# A nanobody against a Rhodobacterales GCN5 N-acetyltransferase

This site on the GCN5 N-acetyltransferase from Rhodobacterales posed a mixed chemical problem: aromatic and aliphatic side chains lay among arginines and acidic residues, so a binder had to cover greasy surface while accommodating both kinds of charge. All structures and changes in binding described here were predicted by computation, not measured.

Target sequence: MDVRIRPLVRDDSAAVGRIFFLAVHEGTRTAYTAAERLAWAGETIDLASWATRVAQLQGRVAELNGEPVGVMTIDARGYIDLAFVLPSCAGRGIGARLLRACAARAADLGATALSAHASLVARPFFEAQGWHVEAQEIVERRGVPLRRFRMTGPLPTDR

Starting nanobody: QVQLQESGGGLVQAGGSLRLSCAASGSTFSLSDNGWYRQAPGKQRELLASITPGGKAIYADSVKDRFTISRDNAKNTVYLQINSLKPEDTAVYYCNSEAPYPFSRNYNYWGQGTQVTVSS

Numbering is sequential along each chain rather than by an antibody scheme. Residues belong to the nanobody unless labelled as the target's. Each variant was made from, and compared with, the working design, meaning the best so far.

## CDR3 and its neighboring loops

The first variant combined Gly54Leu in CDR2 with Glu98Asp in CDR3. Gly54 had grazed target Asp46 and Ser49, and Glu98 had formed a salt bridge with target Arg141. Modeling suggested that the binder lost affinity, and the starting design stayed. The variant could not be placed reliably, so crowding by leucine and the shorter reach of aspartate remained only possible causes.

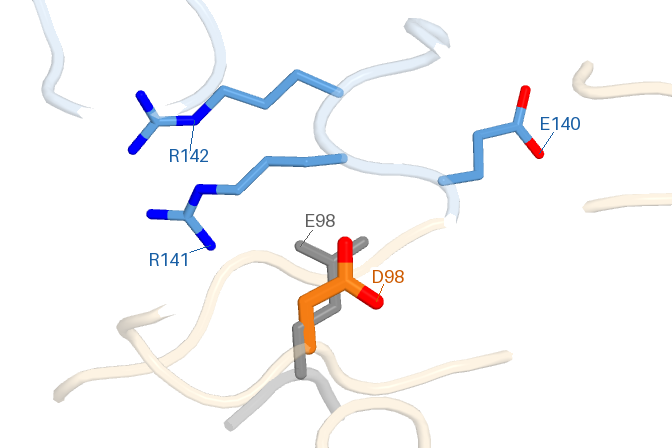
Glu98Asp near target Glu140, Arg141 and Arg142, with the old side chain gray, the new one orange and target residues blue. Only one of the repeated predictions is pictured each time, with dashes for its possible hydrogen bonds; the description keeps to bonds found in a majority of the models.

Next came Pro53Thr with Tyr101Trp. Pro53 had brushed target Ser49, while Tyr101 had lain against target Phe20, Trp50, Arg53 and Leu82, hydrogen bonding to that arginine. I'd call the pair a predicted winner, and it became the working design. Trp101 kept those neighbors and hydrogen bonded to the side chain and backbone of target Asp81, while Asp33 gained a salt bridge to target Arg53. Thr53 made only light contact. The larger indole and its NH donor plausibly suited this pocket, although neither substitution was tested alone.

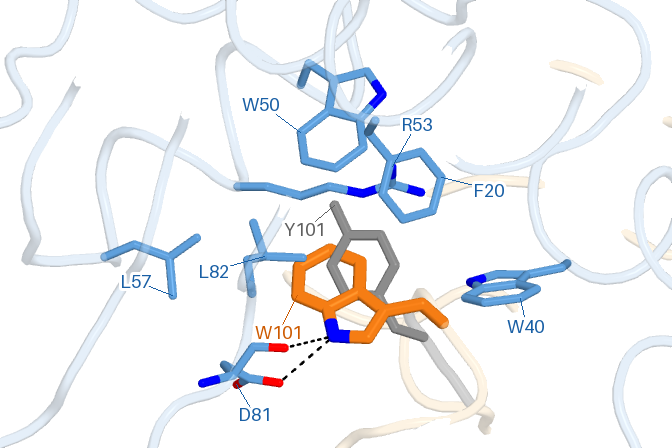
Tyr101Trp among target Phe20, Trp50, Arg53, Asp81 and Leu82.

Leu31Gly and Ser32Tyr in CDR1 were combined with Thr52Ser. Leu31 had rested on target Gln56, Ser32 had lacked a steady partner, and Thr52 had hydrogen bonded to target Asp46 and Ser49. With these introduced, the prediction was much tighter binding, and all were carried forward. Ser52 kept the hydrogen bonds, Gly31 skimmed the target and Tyr32 made no lasting contact. Phe29 and Ser30 now reached target Gln56, and framework Arg45 paired with target Glu140. Less bulk may have let the binder settle differently.

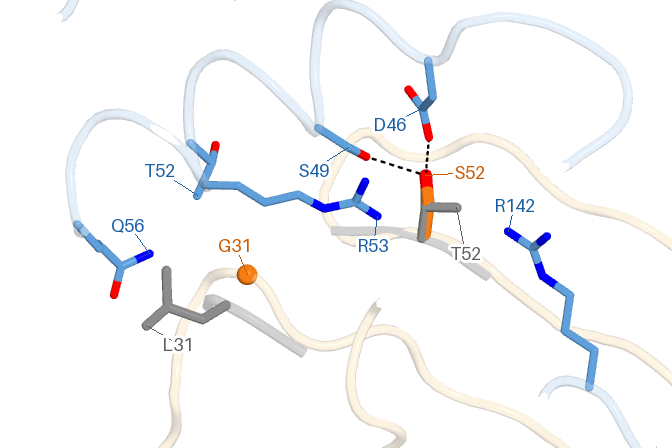
Thr52Ser and Leu31Gly near target Asp46, Ser49, Thr52 and Gln56.

## The tip of CDR3

Pro102Lys was paired with Arg105Phe. Pro102 had nestled against target Trp40, Arg141 and Leu146, and Arg105 had lain on target Tyr79 and formed a salt bridge with target Asp75. In the model, the binder lost much of its affinity. No dependable complex emerged, but adding a charge near target arginines while removing a salt bridge may have been costly.

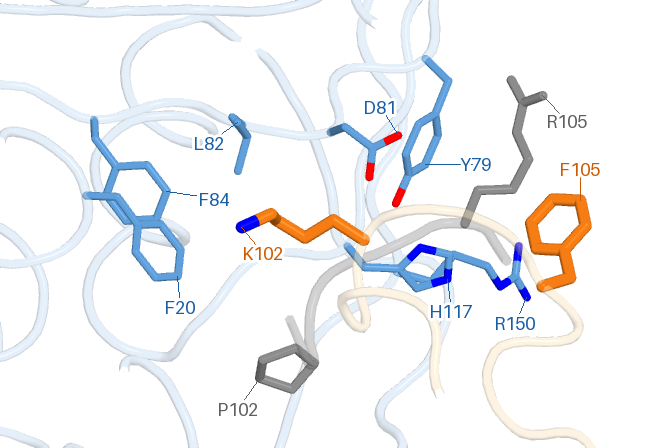
Pro102Lys and Arg105Phe, overlaid on the earlier design's pose, near target Phe20, Tyr79, Asp81 and His117.

Pro102Leu changed only that proline, whose backbone had also hydrogen bonded to target Arg148. I'd call it a heavy loser for predicted binding. Leucine kept that bond and still touched target Trp40 and Leu146, but traded target Arg141 for Val139, and Ser104 lost its bond to target Asp81. Proline probably supplied a loop shape that hydrophobicity could not replace.

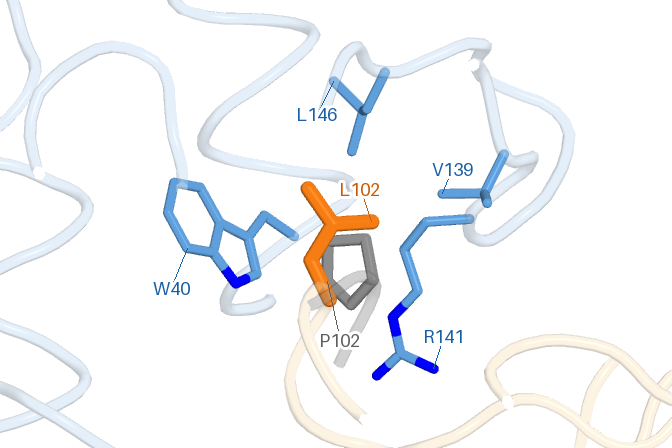
Pro102Leu beside target Trp40, Val139, Arg141 and Leu146.

Another variant carried Gly31Met, Ser50Gly and Phe103Glu. Gly31 had skimmed target Thr52, Arg53 and Gln56, Ser50 had grazed target Arg142, and Phe103 had sat among target Trp40, His117, Ala118, Ser119 and Arg148. The expected result was looser binding. Met31 reached target Gln56 and Gly50 had no steady contact. Glu103 hydrogen bonded to target Trp40 and touched target Phe84 but left the ring's other partners, perhaps a poor exchange for aromatic packing.

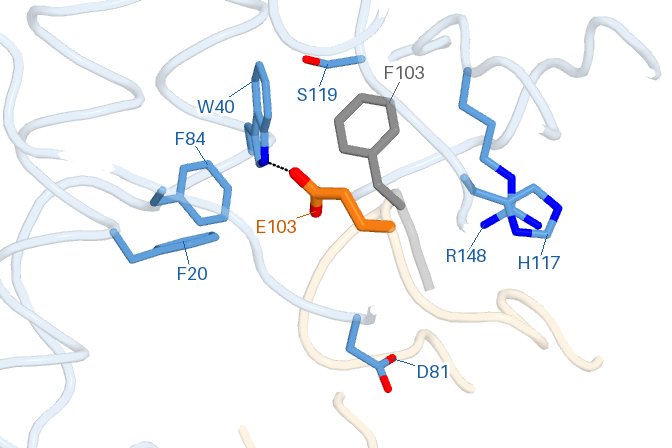
Phe103Glu near target Trp40, Phe84, His117, Ser119 and Arg148.

## The helical flank and the CDR3 pocket

Thr53Val replaced a hydroxyl with a methyl in a residue that now rested on target Ser49 and Thr52. Modeling suggested a loss of affinity. Valine kept both contacts, so these did not explain the result, though a hydroxyl may better suit such polar neighbors.

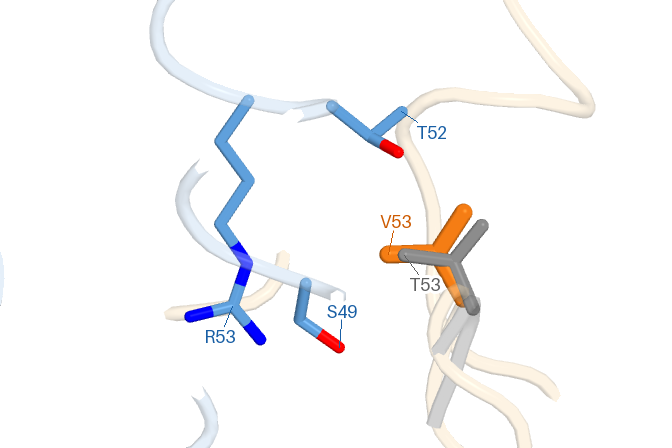
Thr53Val beside target Ser49, Thr52 and Arg53.

Gly31Leu and Trp101Tyr restored starting residues, alongside Ser104Gly. Gly31 had lightly touched the target helix, and both Trp101 and Ser104 had hydrogen bonded to target Asp81. I'd call this combination a major predicted loser. Leu31 returned to target Gln56, Tyr101 bonded to target Arg53 instead, and Gly104 kept only its backbone bond to target Arg148. Leaving the target's aspartate without these donors may have contributed.

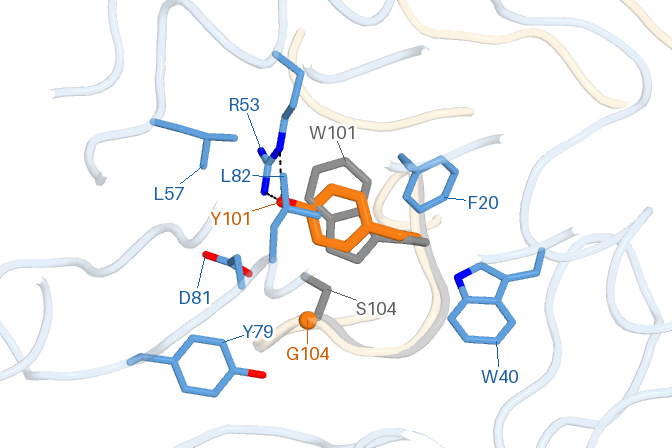
Trp101Tyr and Ser104Gly near target Phe20, Arg53, Asp81 and Leu82.

Arg105Ile altered the residue that paired with target Asp75 but also sat near the like charge of target Arg77. Once it was introduced, computed binding was far looser. Isoleucine retained the contacts with target Tyr79 and added target His117, yet could form no salt bridge. Arginine's interactions apparently outweighed any repulsion.

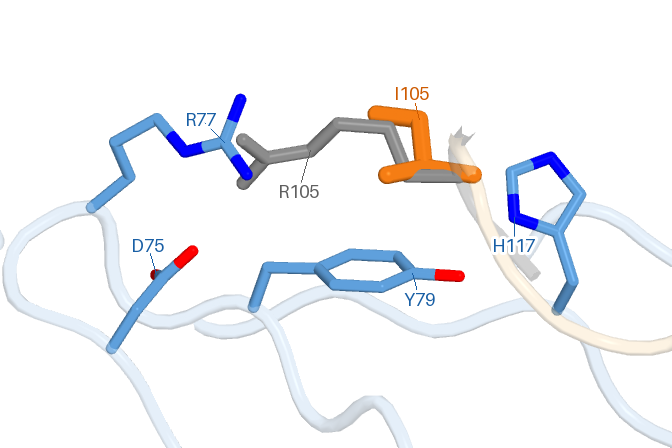
Arg105Ile near target Asp75, Arg77, Tyr79 and His117.

Phe103Lys replaced the ring lodged by target Trp40 and Arg148. The model indicated a steep loss of affinity and gave no trustworthy arrangement. As with glutamate here, a charged chain probably stood in poorly for a flat hydrophobic ring.

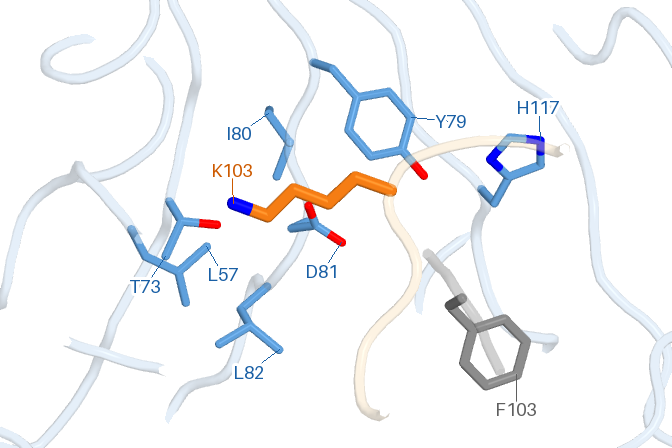
Phe103Lys, overlaid on the earlier design's pose, near target Tyr79, Asp81, Leu82 and His117.

## CDR1, CDR2 and the edges of the site

Ser30Gly came with Gly31Lys. Ser30 had hydrogen bonded to target Gln56, which Gly31 had only brushed. I'd call the pair a loser in the prediction. Lys31 leaned on that glutamine, but the serine's bond vanished and Thr53 exchanged its packing for a hydrogen bond to target Ser49. The lost hydroxyl or the added bulk could have been responsible.

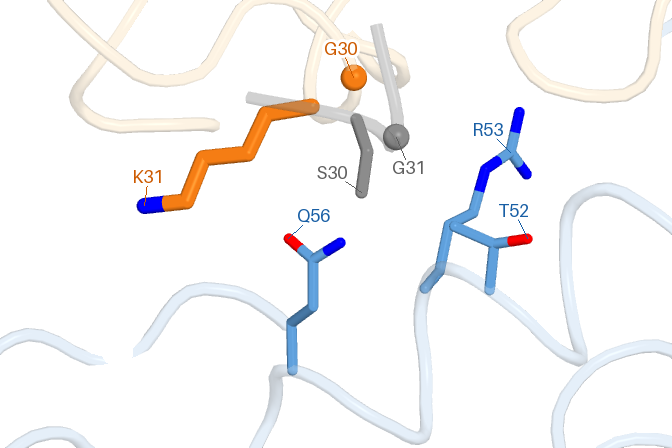
Gly31Lys and Ser30Gly beside target Thr52, Arg53 and Gln56.

Gly31Val and Arg105Leu changed the glycine near target Gln56 and the arginine engaging target Asp75 and Tyr79. Together they were expected to loosen binding greatly. Val31 scarcely reached the target, Leu105 had no steady partner, and Ser52 lost its bond to target Ser49. The missing arginine was a likely contributor, given the isoleucine result.

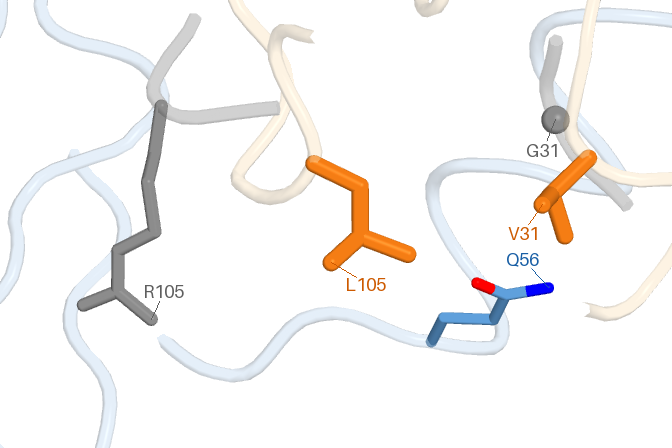
Arg105Leu and Gly31Val, with the old binder overlaid on the new pose and target Gln56 drawn.

Lys56Arg kept the charge of a residue that had hydrogen bonded to target Thr44 and lain against target Asp46. Modeling suggested that affinity fell. Arginine preserved both contacts and added a bond to the backbone of target Ile45, but Glu98 lost packing on target Arg141 and Asn108 lost its bond to the backbone of target Glu140. A local gain may have disturbed the fit elsewhere.

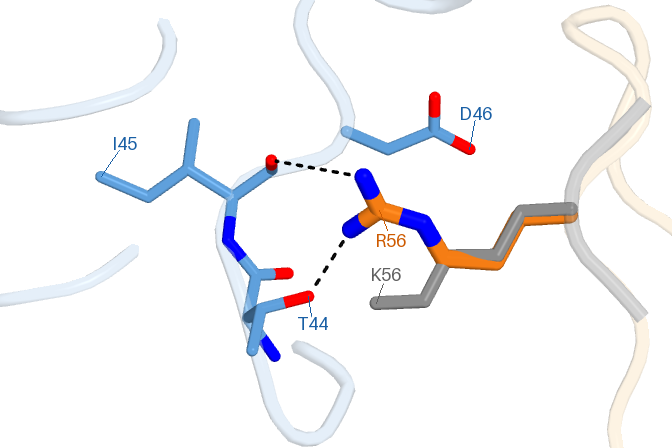
Lys56Arg beside target Thr44, Ile45 and Asp46.

## The base of CDR3 and the CDR2 turn

Ala99Pro changed a residue whose backbone had hydrogen bonded to target Arg141. I'd call it a winner for modeled binding, and it joined the working design. That bond persisted and framework Tyr37 met target Gly143, although Asp33 let go of target Arg53, Ser104 of target Asp81 and Phe29 of target Gln56. The contacts did not explain the gain; proline may have stiffened the loop in a suitable shape.

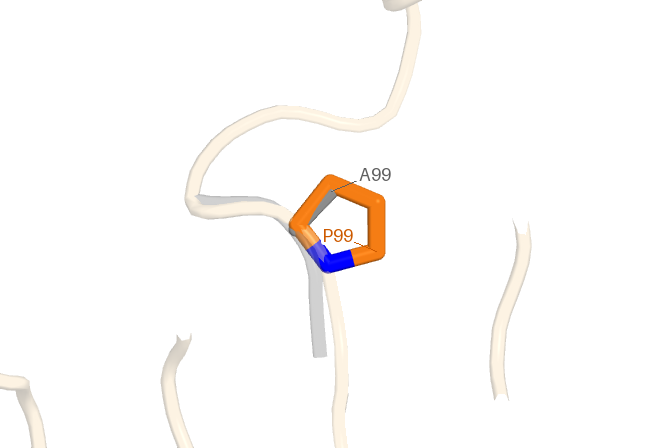
Ala99Pro, with no target residue close enough to be drawn.

Gly54Asp added a side chain where the backbone now hydrogen bonded to target Ser49. The predicted consequence was far looser binding. Asp54 found no steady partner, and Ser52 lost its bonds to target Asp46 and Ser49. Repulsion from the target's aspartate was possible, but the earlier leucine variant also suggested that this turn needed glycine's small size or flexibility.

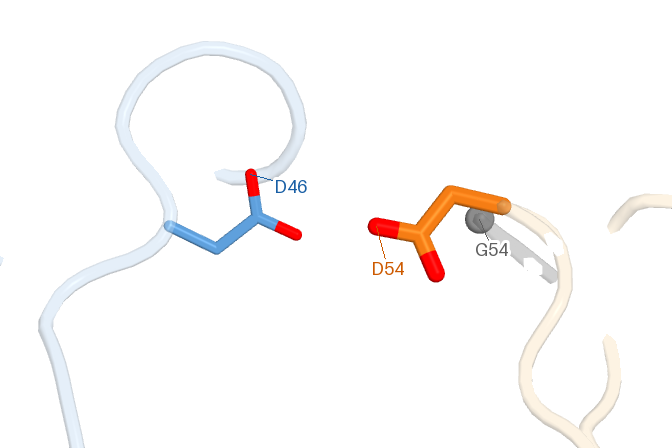
Gly54Asp near target Asp46, with the old binder overlaid on the new pose.

Ser30Arg, Pro99Leu and Arg105Lys were tried together. Ser30 had by now only grazed target Gln56, Pro99 had bonded to target Arg141, and Arg105 had paired with target Asp75. Modeled affinity dropped sharply. Arg30 made little contact, Leu99 added packing on target Arg53, and Lys105 kept the salt bridge. Pro100, however, lost its backbone bond to target Arg141, hinting at an altered loop without identifying which substitution was responsible.

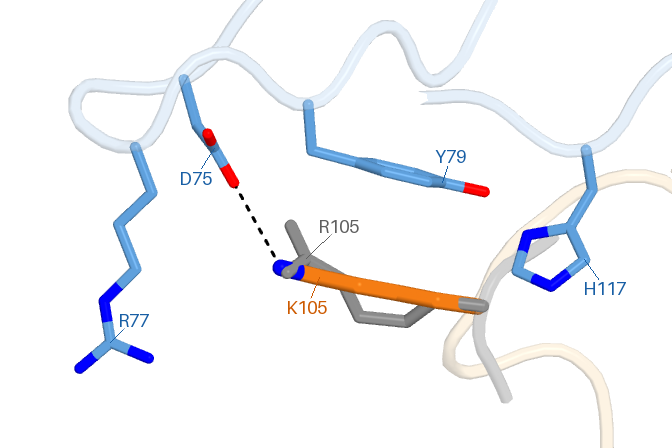
Arg105Lys near target Asp75, Arg77, Tyr79 and His117.

Ile58Glu accompanied Pro99Ala. Ile58 had rested on target Arg142, with Pro99 bonded to the adjacent target Arg141. I'd call this a heavy predicted loser. Glu58 formed no lasting contact despite its complementary charge. Ala99 kept the backbone bond, but Tyr37 left target Gly143. Undoing the proline probably cost something, and lost isoleucine packing may have added to it.

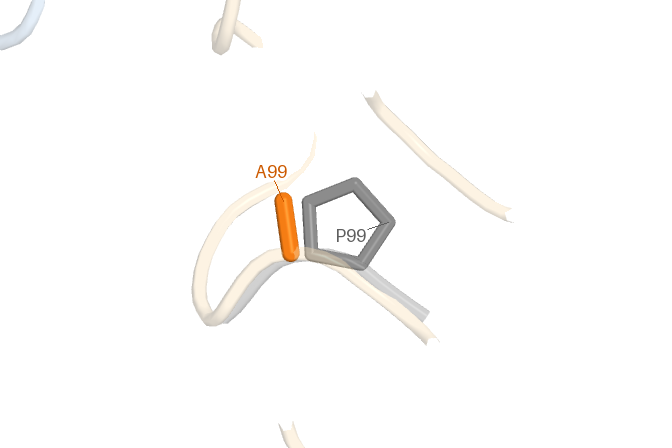
Pro99Ala, with no target residue near enough to be shown.

## What the target wants from a binder

The best design carried Leu31Gly, Ser32Tyr, Thr52Ser, Pro53Thr, Ala99Pro and Tyr101Trp. It was predicted to bind far better than the start, with a confidently modeled interface.

Final nanobody: QVQLQESGGGLVQAGGSLRLSCAASGSTFSGYDNGWYRQAPGKQRELLASISTGGKAIYADSVKDRFTISRDNAKNTVYLQINSLKPEDTAVYYCNSEPPWPFSRNYNYWGQGTQVTVSS

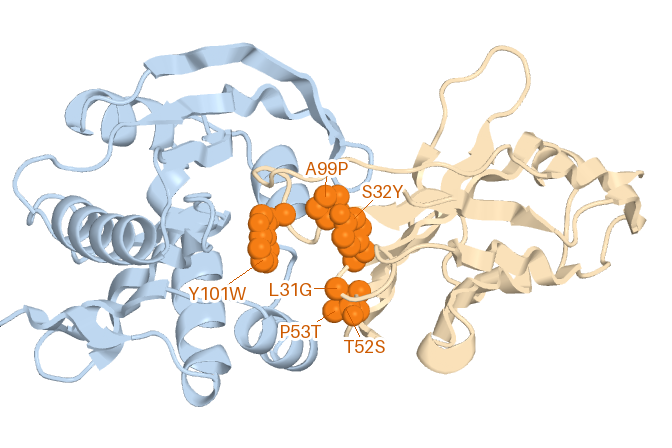
The final complex, with the target pale blue, the binder pale orange and side chains differing from the start as orange spheres.

The predictions favored a proline-rich CDR3 as the core of the interface. Pro99 and Pro102 appeared to shape it for backbone bonds to target Arg141 and Arg148. Position 101 suited tryptophan, combining aromatic packing with a donor for target Asp81, position 103 suited phenylalanine against target Trp40, and position 105 suited arginine opposite target Asp75.

Around this core, the favored design kept acidic Asp33 and Glu98 by target Arg141 and Ile58 on target Arg142. Along the target's helical flank, the predictions preferred small or polar residues, namely Gly31, Ser52, Thr53 and Gly54, with lysine at 56, although the evidence for 31, 52 and 58 came only from combined substitutions. They argued against charge at 103, hydrophobic replacements at 105, replacing the prolines at 99 and 102, and adding a side chain at 54.